Fitting a small helical binder to a greasy, charged surface

How can one small protein satisfy both oily side chains and the charges beside them? That is the problem posed by this site on a bacterial protein containing a putative restriction endonuclease domain. Nonpolar groups generally gain from being covered, whereas charged groups need water or a suitable partner. The starting design is a helical minibinder of 65 residues.

Target sequence: MAVEVAATRRRFTRAEYYRMAEAGILGEDDRVELIRGEIVEMSPIGRRHRAFVGNLNQLLVVRLAGRAIVWVQNPVALTDDTEPQPDLAVLRRRPVPYKEREAWAEDVLLLIEVADSSLAYDRSTKLRLYAEAGIPEYWVVDCVAETVEVHRDPGPEGYRDVSRVAGTATLALQAFPDVELTTAEIFA

Starting binder sequence: RKITFEELREIIEFMDELVELPDKSDEEIKEIFYEYLEKLGDFPPEVIDLFMEFLEEDIKEARKR

In silico complex, binder last:
């Protein structure tokens, strides 16, 4: 990080963020997220990233069989100043559909970040954000190593249960233990 | 008129700098920023109003310090 001037960056609320979007200041092509009040540009998407997101999407949609919603590269609100756009989330079904309300942290059963150039960020800043928001299960999918880090049991200092799977290992969703995936299937 | 992410960052940085100017009144800061926005391009009035609102909030916060 370069040495910064003493002045503090302005922070935005979600309300201000959406006002900028409504005014045309921010558009969907801008590939940004709101992180602790800062508007942050997301990393470019590569071929491996697209493929693994696609694999996960198909596997989850089929195996969840309508018991939950697979939320693909769409925003999830965490607080008044934080709204990331994760690669995938598994949302619980609600009586009021998501076309009529925002998706919030308490709606999320599983959140997945597929990491190529963003691995360090996904293991640090994002991990803390998700744990603080109470996201019950968080996967960091490493595109290069072809591994999945599984984080569970969120607390104030991060996740208390961390495991790592690779090769032909099987993993299951905490919320739906009958829903199993293999690392071979994720990384095909 | 679409703002690039880089332009947005520059606008926000300029707001932060203006608010810290020790020898300018609130009115002078607002005038400088308004002229800056007009120089950048033909923004719709609602965009200018929004940026001016953000500036006014930043001035208010600076006066608390």
């Amino acid at each position: 990080m370069a040495v910064e001037v003493a002045a503090t960056r302005r922070r935005f609320t979600r309300a201000e963020y959406y006002r900028m979007a409504e005014a045309g200041i921010l558009g969907e092509d801008d590939r940004v997220e709101l992180i602790r009040g800062e508007i942050v540009e997301m990393s470019p998407i590569g071929r491996r990233h697209r493929a693994f997101v696609g694999n996960l999407n198909q596997l989850l949609v089929v195996r969840l069989a309508g018991r939950a919603i697979v939320w693909v590269q769409n925003p999830v609100a965490l607080t008044d100043d934080t709204e990331p756009q994760p690669d995938l989330a598994v949302l619980r079904r609600r009586p009021v559909p998501y076309k009529e309300r925002e998706a919030w942290a308490e709606d999320v059963l599983l959140l997945i970040e597929v990491a190529d150039s963003s691995l360090a960020y996904d293991r640090s800043t994002k991990l803390r954000l998700y744990a603080e928001a109470g996201i019950p299960e968080y996967w960091v999918v490493d595109c290069v190593a072809e591994t999945v880090e599984v984080h569970r049991d969120p607390g104030p200092e991060g996740y208390r249960d961390v495991s790592r799977v690779a090769g032909t290992a099987t993993l299951a969703l905490q919320a739906f233990p009958d829903v199993e995936l293999t690392t071979a299937e994720i990384f095909a | 008129r679409k703002i690039t992410f880089e332009e947005l960052r520059e606008i926000i940085e300029f707001m932060d700098e203006l608010v810290e100017l020790p020898d300018k009144s609130d009115e002078e800061i607002k005038e400088i920023f308004y002229e800056y926005l007009e120089k950048l391009g033909d923004f719709p009035p609602e965009v200018i109003d929004l940026f001016m609102e953000f500036l006014e909030e930043d001035i208010k916060e600076a006066r608390k310090r």

Nothing here is measured: all structures and effects on binding come from computational prediction.

The target offers a helix carrying Glu16, Arg19, Met20 and Ala23, loops carrying Arg9, Arg10, Phe12 and Ile25, and strands carrying Val32, Ile39 and Glu41. The binder meets these mainly with its first and third helices. Every replacement is made in the binder, and each variant is compared with the baseline, the best design up to that point.

Variant 1. Q: Relative to the baseline, is p.Asp58Arg predicted to be a tighter or a looser binder? A: Looser. In the starting design, Asp58 on the binder's third helix lies against target Arg10 and forms a salt bridge with it. Arginine reverses the charge, and the variant has no dependable docked arrangement from which to read new contacts. Repulsion between neighbouring positive groups is a likely cause. The baseline keeps Asp58.

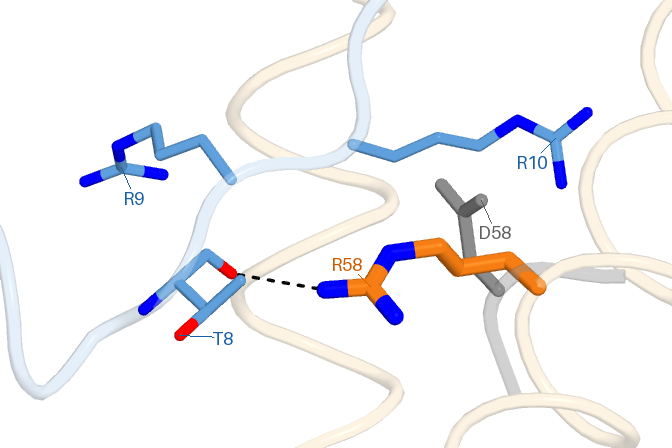
Close-up of p.Asp58Arg with target Thr8, Arg9 and Arg10, showing the old side chain in gray, the new one in orange and the target's residues in blue. The close-ups each come from a single predicted structure, whose polar contacts are dashed; the description keeps to bonds found in a majority of the models.

Variant 2. Q: Could you tell me whether p.Phe5Tyr + p.Asp16Asn improves the predicted affinity? A: No, it holds about steady. Both positions are on the binder's first helix. Tyr5 keeps the phenylalanine's contacts with target Val32, Ile39 and Glu41 and adds a hydrogen bond to the backbone of Ile39. Asn16 still touches target Arg9, but it lacks the aspartate's charge, and its hydrogen bond goes to the backbone of target Thr8 instead of Arg10. The effects may both be small, or they may cancel. Neither replacement is carried forward from this variant.

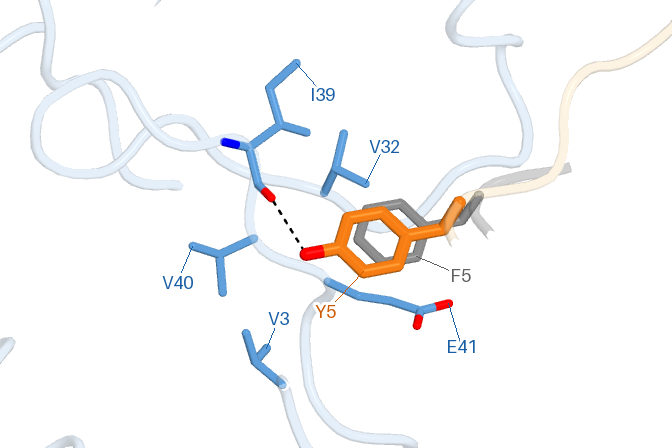
Close-up of p.Phe5Tyr with target Val3, Val32, Ile39, Val40 and Glu41.

Variant 3. Q: Would p.Phe54His be expected to tighten or loosen the grip on the target? A: Loosen it, by a wide margin. Phe54, on the binder's third helix, nestles among target Arg10, Phe12, Glu16 and Met20. With histidine there, the binder cannot be placed reliably. Histidine is also aromatic, but it is smaller and much more polar, so it probably makes a poor cover for Phe12 and Met20. Phe54 stays.

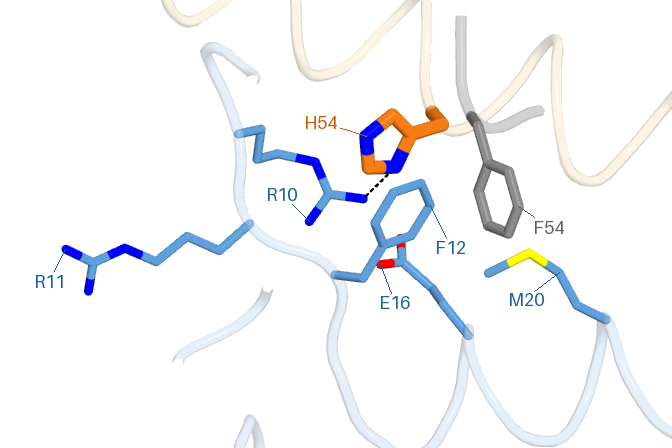
Close-up of p.Phe54His with target Arg10, Arg11, Phe12, Glu16 and Met20.

Variant 4. Q: Is p.Met15Lys + p.Val47Tyr favourable or unfavourable for predicted binding? A: Strongly unfavourable. Met15, on the binder's first helix, only grazes target Arg10, while Val47, on the third, rests against target Ala23 and Ile25. The variant yields no trustworthy model of the complex. Lysine may bring an unwelcome positive charge near Arg10, and the rigid tyrosine ring may not fit where valine sits, but their effects cannot be separated. Both are discarded.

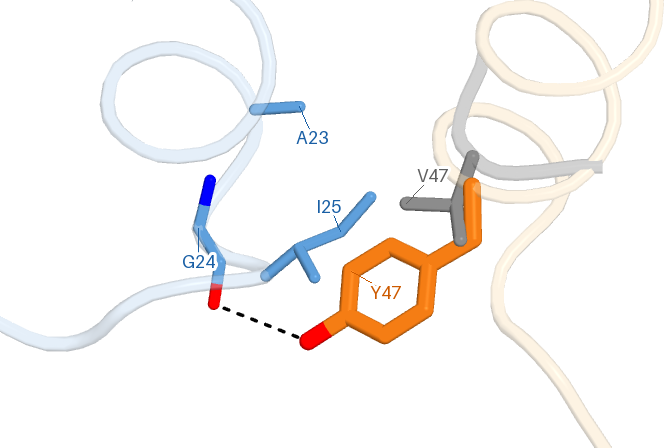
Close-up of p.Val47Tyr with target Ala23, Gly24 and Ile25.

Variant 5. Q: How does p.Leu50Phe + p.Glu53Ser change the modelled binding? A: It erodes it severely. Both positions lie on the binder's third helix and face the target's helix, where Leu50 contacts Arg19 and Met20 and Glu53 forms a salt bridge with Arg19. After the changes, the binder's position is uncertain. Phenylalanine could crowd the leucine's space, and a short, neutral serine cannot form the salt bridge. Either or both could be responsible, and the baseline is unchanged.

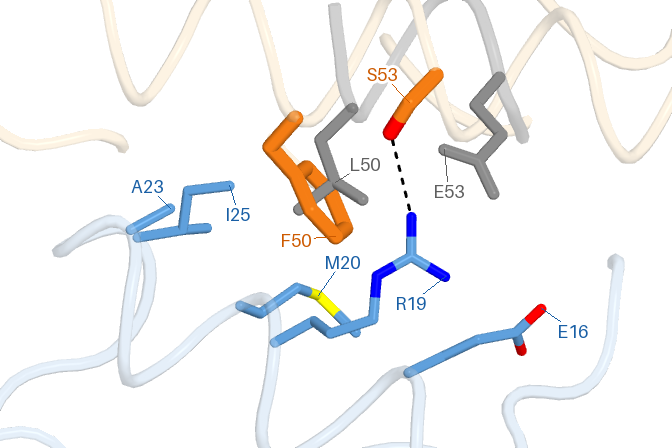
Close-up of p.Leu50Phe + p.Glu53Ser with target Glu16, Arg19, Met20, Ala23 and Ile25.

Variant 6. Q: Compared with the baseline, does p.Val47Met come out as a tighter or a looser binder in the prediction? A: Tighter. Where the binder's valine touches target Ala23 and Ile25, methionine lies against Gly24 and Ile25. Elsewhere, binder Leu50 gains contact with target Ile25, and binder Lys2 forms a salt bridge with target Asp29. A longer, flexible nonpolar chain plausibly follows this loop better than a short branched one, letting the surrounding interface settle. Met47 joins the baseline.

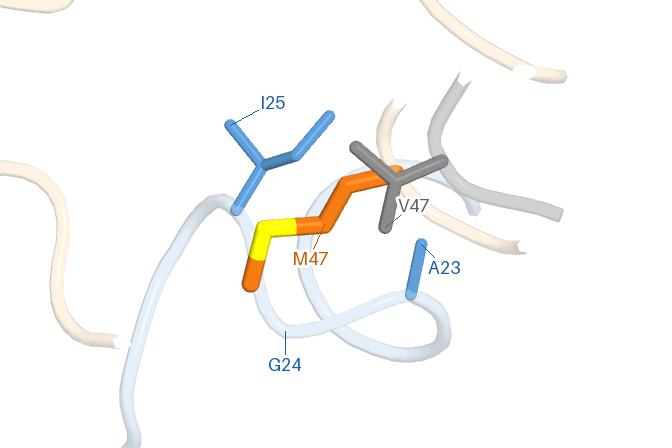
Close-up of p.Val47Met with target Ala23, Gly24 and Ile25.

Variant 7. Q: May I ask whether p.Leu50Ile improves the computed affinity? A: No, it drops. Binder Leu50 now spans target Arg19, Met20 and Ile25, whereas isoleucine retains only Ile25. The salt bridge between binder Lys2 and target Asp29 also disappears. These side chains are isomers, but isoleucine branches closer to the backbone, which probably puts its bulk in the wrong place to meet the target's helix. The baseline keeps leucine.

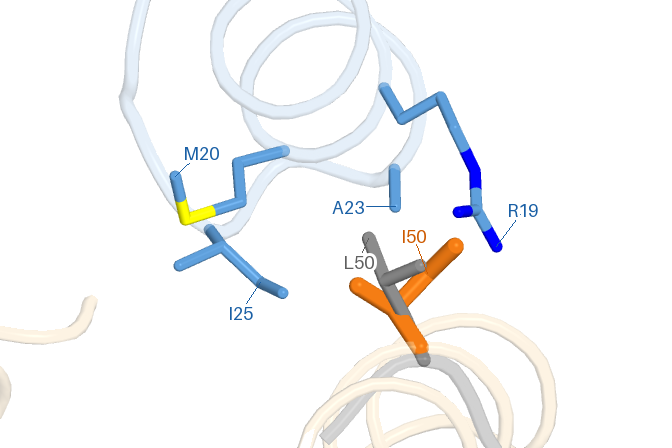
Close-up of p.Leu50Ile with target Arg19, Met20, Ala23 and Ile25.

Variant 8. Q: Would p.Phe5Gly + p.Leu50Phe tighten or loosen the predicted grip? A: Loosen it greatly. In the baseline, binder Phe5 covers target Val32, Ile39, Val40 and Glu41, and binder Leu50 meets Arg19, Met20 and Ile25. No convincing bound arrangement emerges for the variant. Glycine removes the ring altogether and tends to destabilize helices, while phenylalanine may be too bulky at position 50. Both variants containing Phe50 fare badly, but each has another replacement, so its own share is unknown. Neither change is kept.

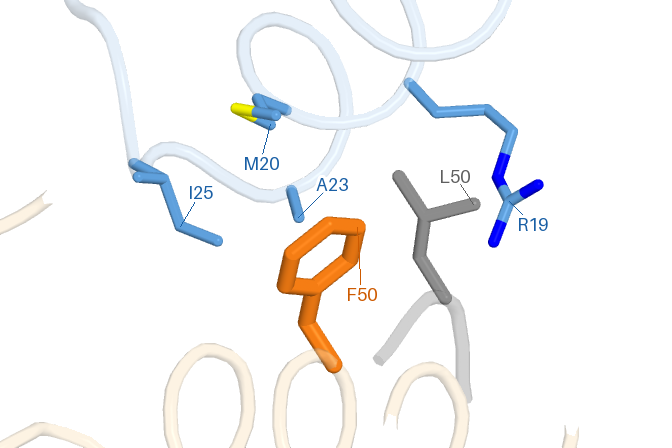
Close-up of p.Leu50Phe with target Arg19, Met20, Ala23 and Ile25.

Variant 9. Q: State whether p.Leu50Met is predicted to be favourable or unfavourable for binding. A: Very unfavourable. The binder leucine's fit against target Arg19, Met20 and Ile25 gives way to a complex too uncertain to interpret, so the contacts cannot explain the size of the loss. Methionine is nonpolar and similar in volume, but it is unbranched. Together with the isoleucine result, this suggests that position 50 depends on shape as well as greasiness. Leu50 remains.

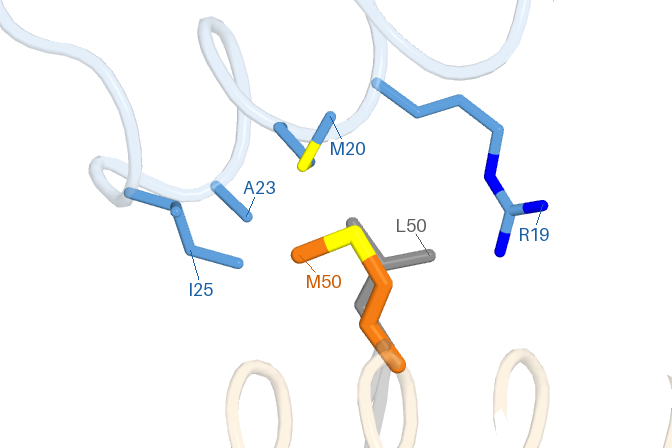
Close-up of p.Leu50Met with target Arg19, Met20, Ala23 and Ile25.

Variant 10. Q: Briefly, what does p.Phe5Tyr + p.Arg9Met do to the modelled binding? A: It boosts it. Binder Tyr5 preserves the ring's contacts with target Val32, Ile39, Val40 and Glu41 and again hydrogen-bonds to the backbone of Ile39. One turn along the same helix, the binder's Arg9 has no lasting target contact, but its replacement, Met9, leans on the target's own Arg9, as binder Ile12 now does too. Removing a positive charge may make that arginine's hydrocarbon stem easier to approach. Neither replacement is tested alone, so the credit belongs to the pair, and both enter the baseline.

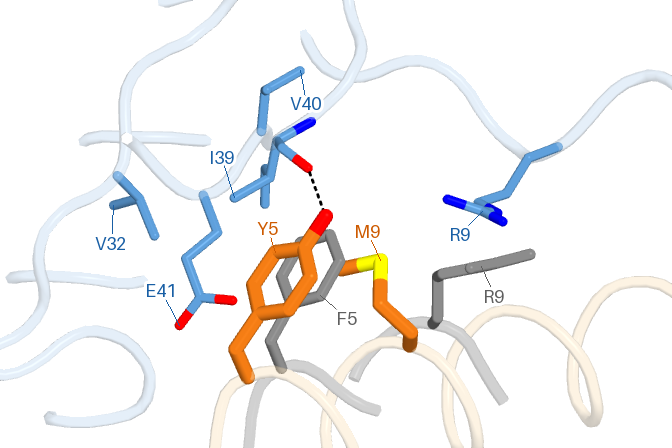
Close-up of p.Phe5Tyr + p.Arg9Met with target Arg9, Val32, Ile39, Val40 and Glu41.

Variant 11. Q: Against this baseline, is p.Met15Leu a tighter or a looser binder as modelled? A: Looser. Binder Met15 just brushes target Arg10, and leucine makes no consistent contact with the target. So slight a loss of contact hardly explains the outcome. Methionine may help the binder's own helices fit together, though that is conjecture. Met15 is retained.

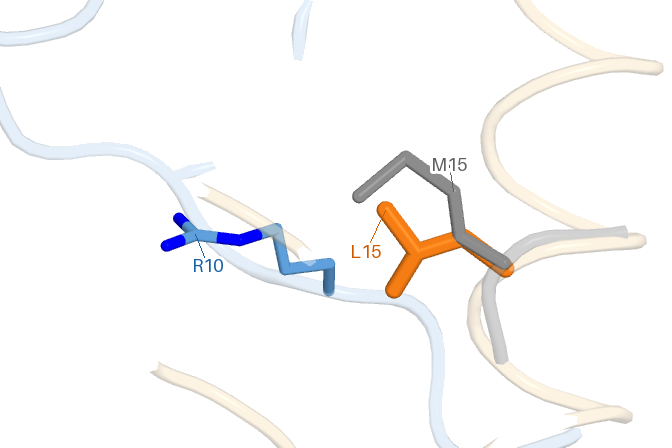
Close-up of p.Met15Leu with target Arg10.

Variant 12. Q: Would you kindly say whether p.Glu46Ser improves the predicted affinity? A: No, it stays much the same. Glu46, on the binder's third helix, rests against target Ala23, which the shorter serine scarcely reaches. Alanine offers no partner for the glutamate's charge, so this contact probably contributes little. The baseline keeps Glu46.

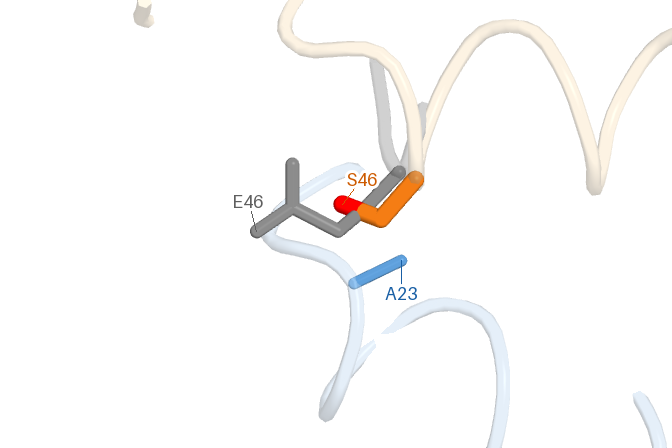
Close-up of p.Glu46Ser with target Ala23.

Variant 13. Q: Would p.Ile29Ala + p.Glu46Ser tighten or loosen the computed grip? A: Neither, most likely. Position 29 is on the binder's second helix and has no persistent target contact as isoleucine or alanine. Ser46 again only skims target Ala23. Meanwhile, binder Met15 settles against target Arg10, and binder Leu50 loses touch with target Ile25. Since p.Glu46Ser alone makes little difference, trimming position 29 appears to be tolerated too. Neither is adopted.

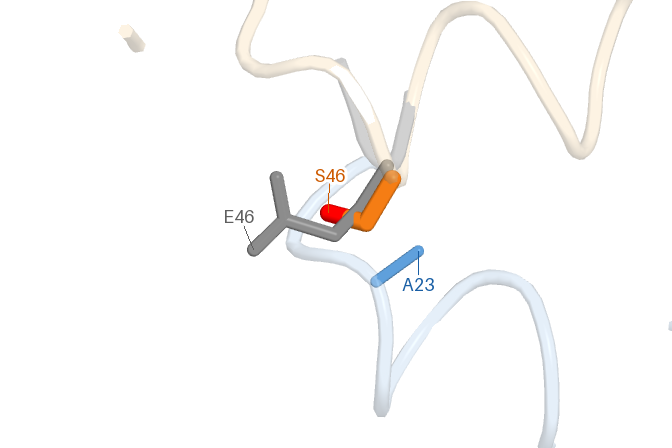
Close-up of p.Glu46Ser with target Ala23.

Variant 14. Q: State whether p.Glu57Asp is expected to be favourable or unfavourable for binding. A: Neither; it looks neutral. Glu57, on the binder's third helix, forms a salt bridge with target Arg10 but also sits near the like charge of target Glu16. The shorter aspartate loses the bridge and remains near Glu16. That bridge therefore seems dispensable, perhaps because binder Asp58 already pairs with Arg10. Glu57 stays in the baseline.

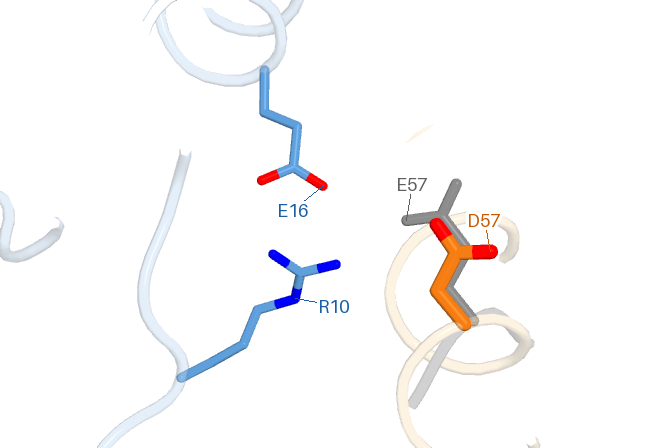
Close-up of p.Glu57Asp with target Arg10 and Glu16.

Variant 15. Q: Explain how p.Asp16Gln + p.Asp58Ser changes predicted binding. A: It leaves binding about as it is. Binder Asp16 touches target Arg9 and Arg10 and hydrogen-bonds to the Arg10 backbone; Gln16 gives up that bond and lies against Thr8 and Arg9. Binder Ser58 replaces the salt bridge to target Arg10 with a hydrogen bond. In addition, binder Met9, Glu13 and Met15 gain contacts with target Ile39, Arg9 and Arg10, respectively, which may offset the losses. In this combination, position 58 tolerates a neutral polar residue, in contrast to the arginine tried earlier. The baseline is unchanged.

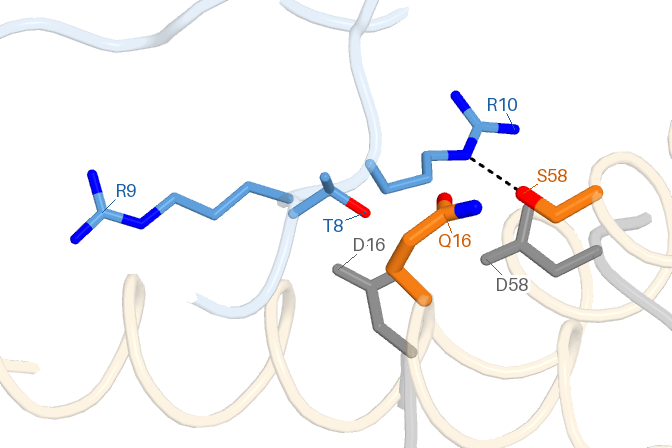
Close-up of p.Asp16Gln + p.Asp58Ser with target Thr8, Arg9 and Arg10.

The best design overall is variant 10, which differs from the start by p.Phe5Tyr + p.Arg9Met + p.Val47Met. It is predicted to bind far better than the starting design, and its interface is modelled with confidence.

Final binder sequence: RKITYEELMEIIEFMDELVELPDKSDEEIKEIFYEYLEKLGDFPPEMIDLFMEFLEEDIKEARKR

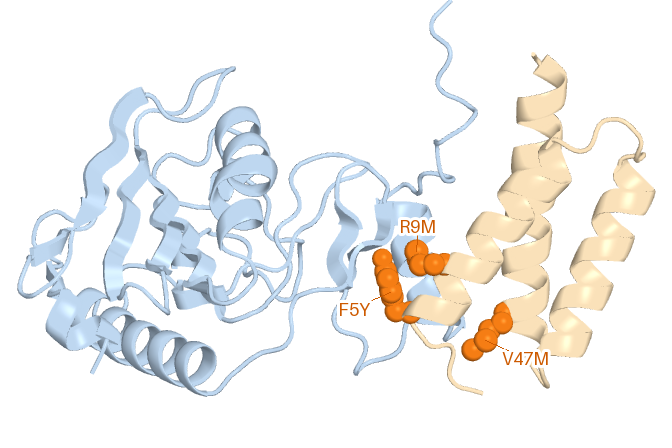
The whole final complex, with the target in pale blue, the binder in pale orange and the side chains that differ from the start as orange spheres.

What does this target want from a binder? The predictions favour a closely fitted nonpolar centre on the binder's third helix: phenylalanine at 54 against target Phe12 and Met20, leucine at 50 across Arg19, Met20 and Ile25, and a flexible methionine at 47 along Ala23, Gly24 and Ile25. Binder Ile3, Leu8 and Phe51 also surround target Ile25, and binder Ile12 meets target Arg9 and Phe12, although none of these is varied. On the first helix, the favoured combination is tyrosine at 5, covering the target's strands and bonding to the Ile39 backbone, with methionine at 9 beside target Arg9. Methionine is also preferred to leucine at 15.

Around that centre, the predictions are more forgiving. Acidic binder residues meet target Arg9, Arg10 and Arg19, yet variants with a shorter acid at 57 or neutral polar residues at 16, 46 and 58 hold about level. The salt bridge from binder Glu53 is never tested alone and is prudent to keep. The predictions argue against a positive charge at 58, a polar ring at 54, and even conservative substitutes for Leu50. Glycine at 5, lysine at 15, tyrosine at 47 and phenylalanine at 50 also deserve caution, though each appears only alongside another replacement.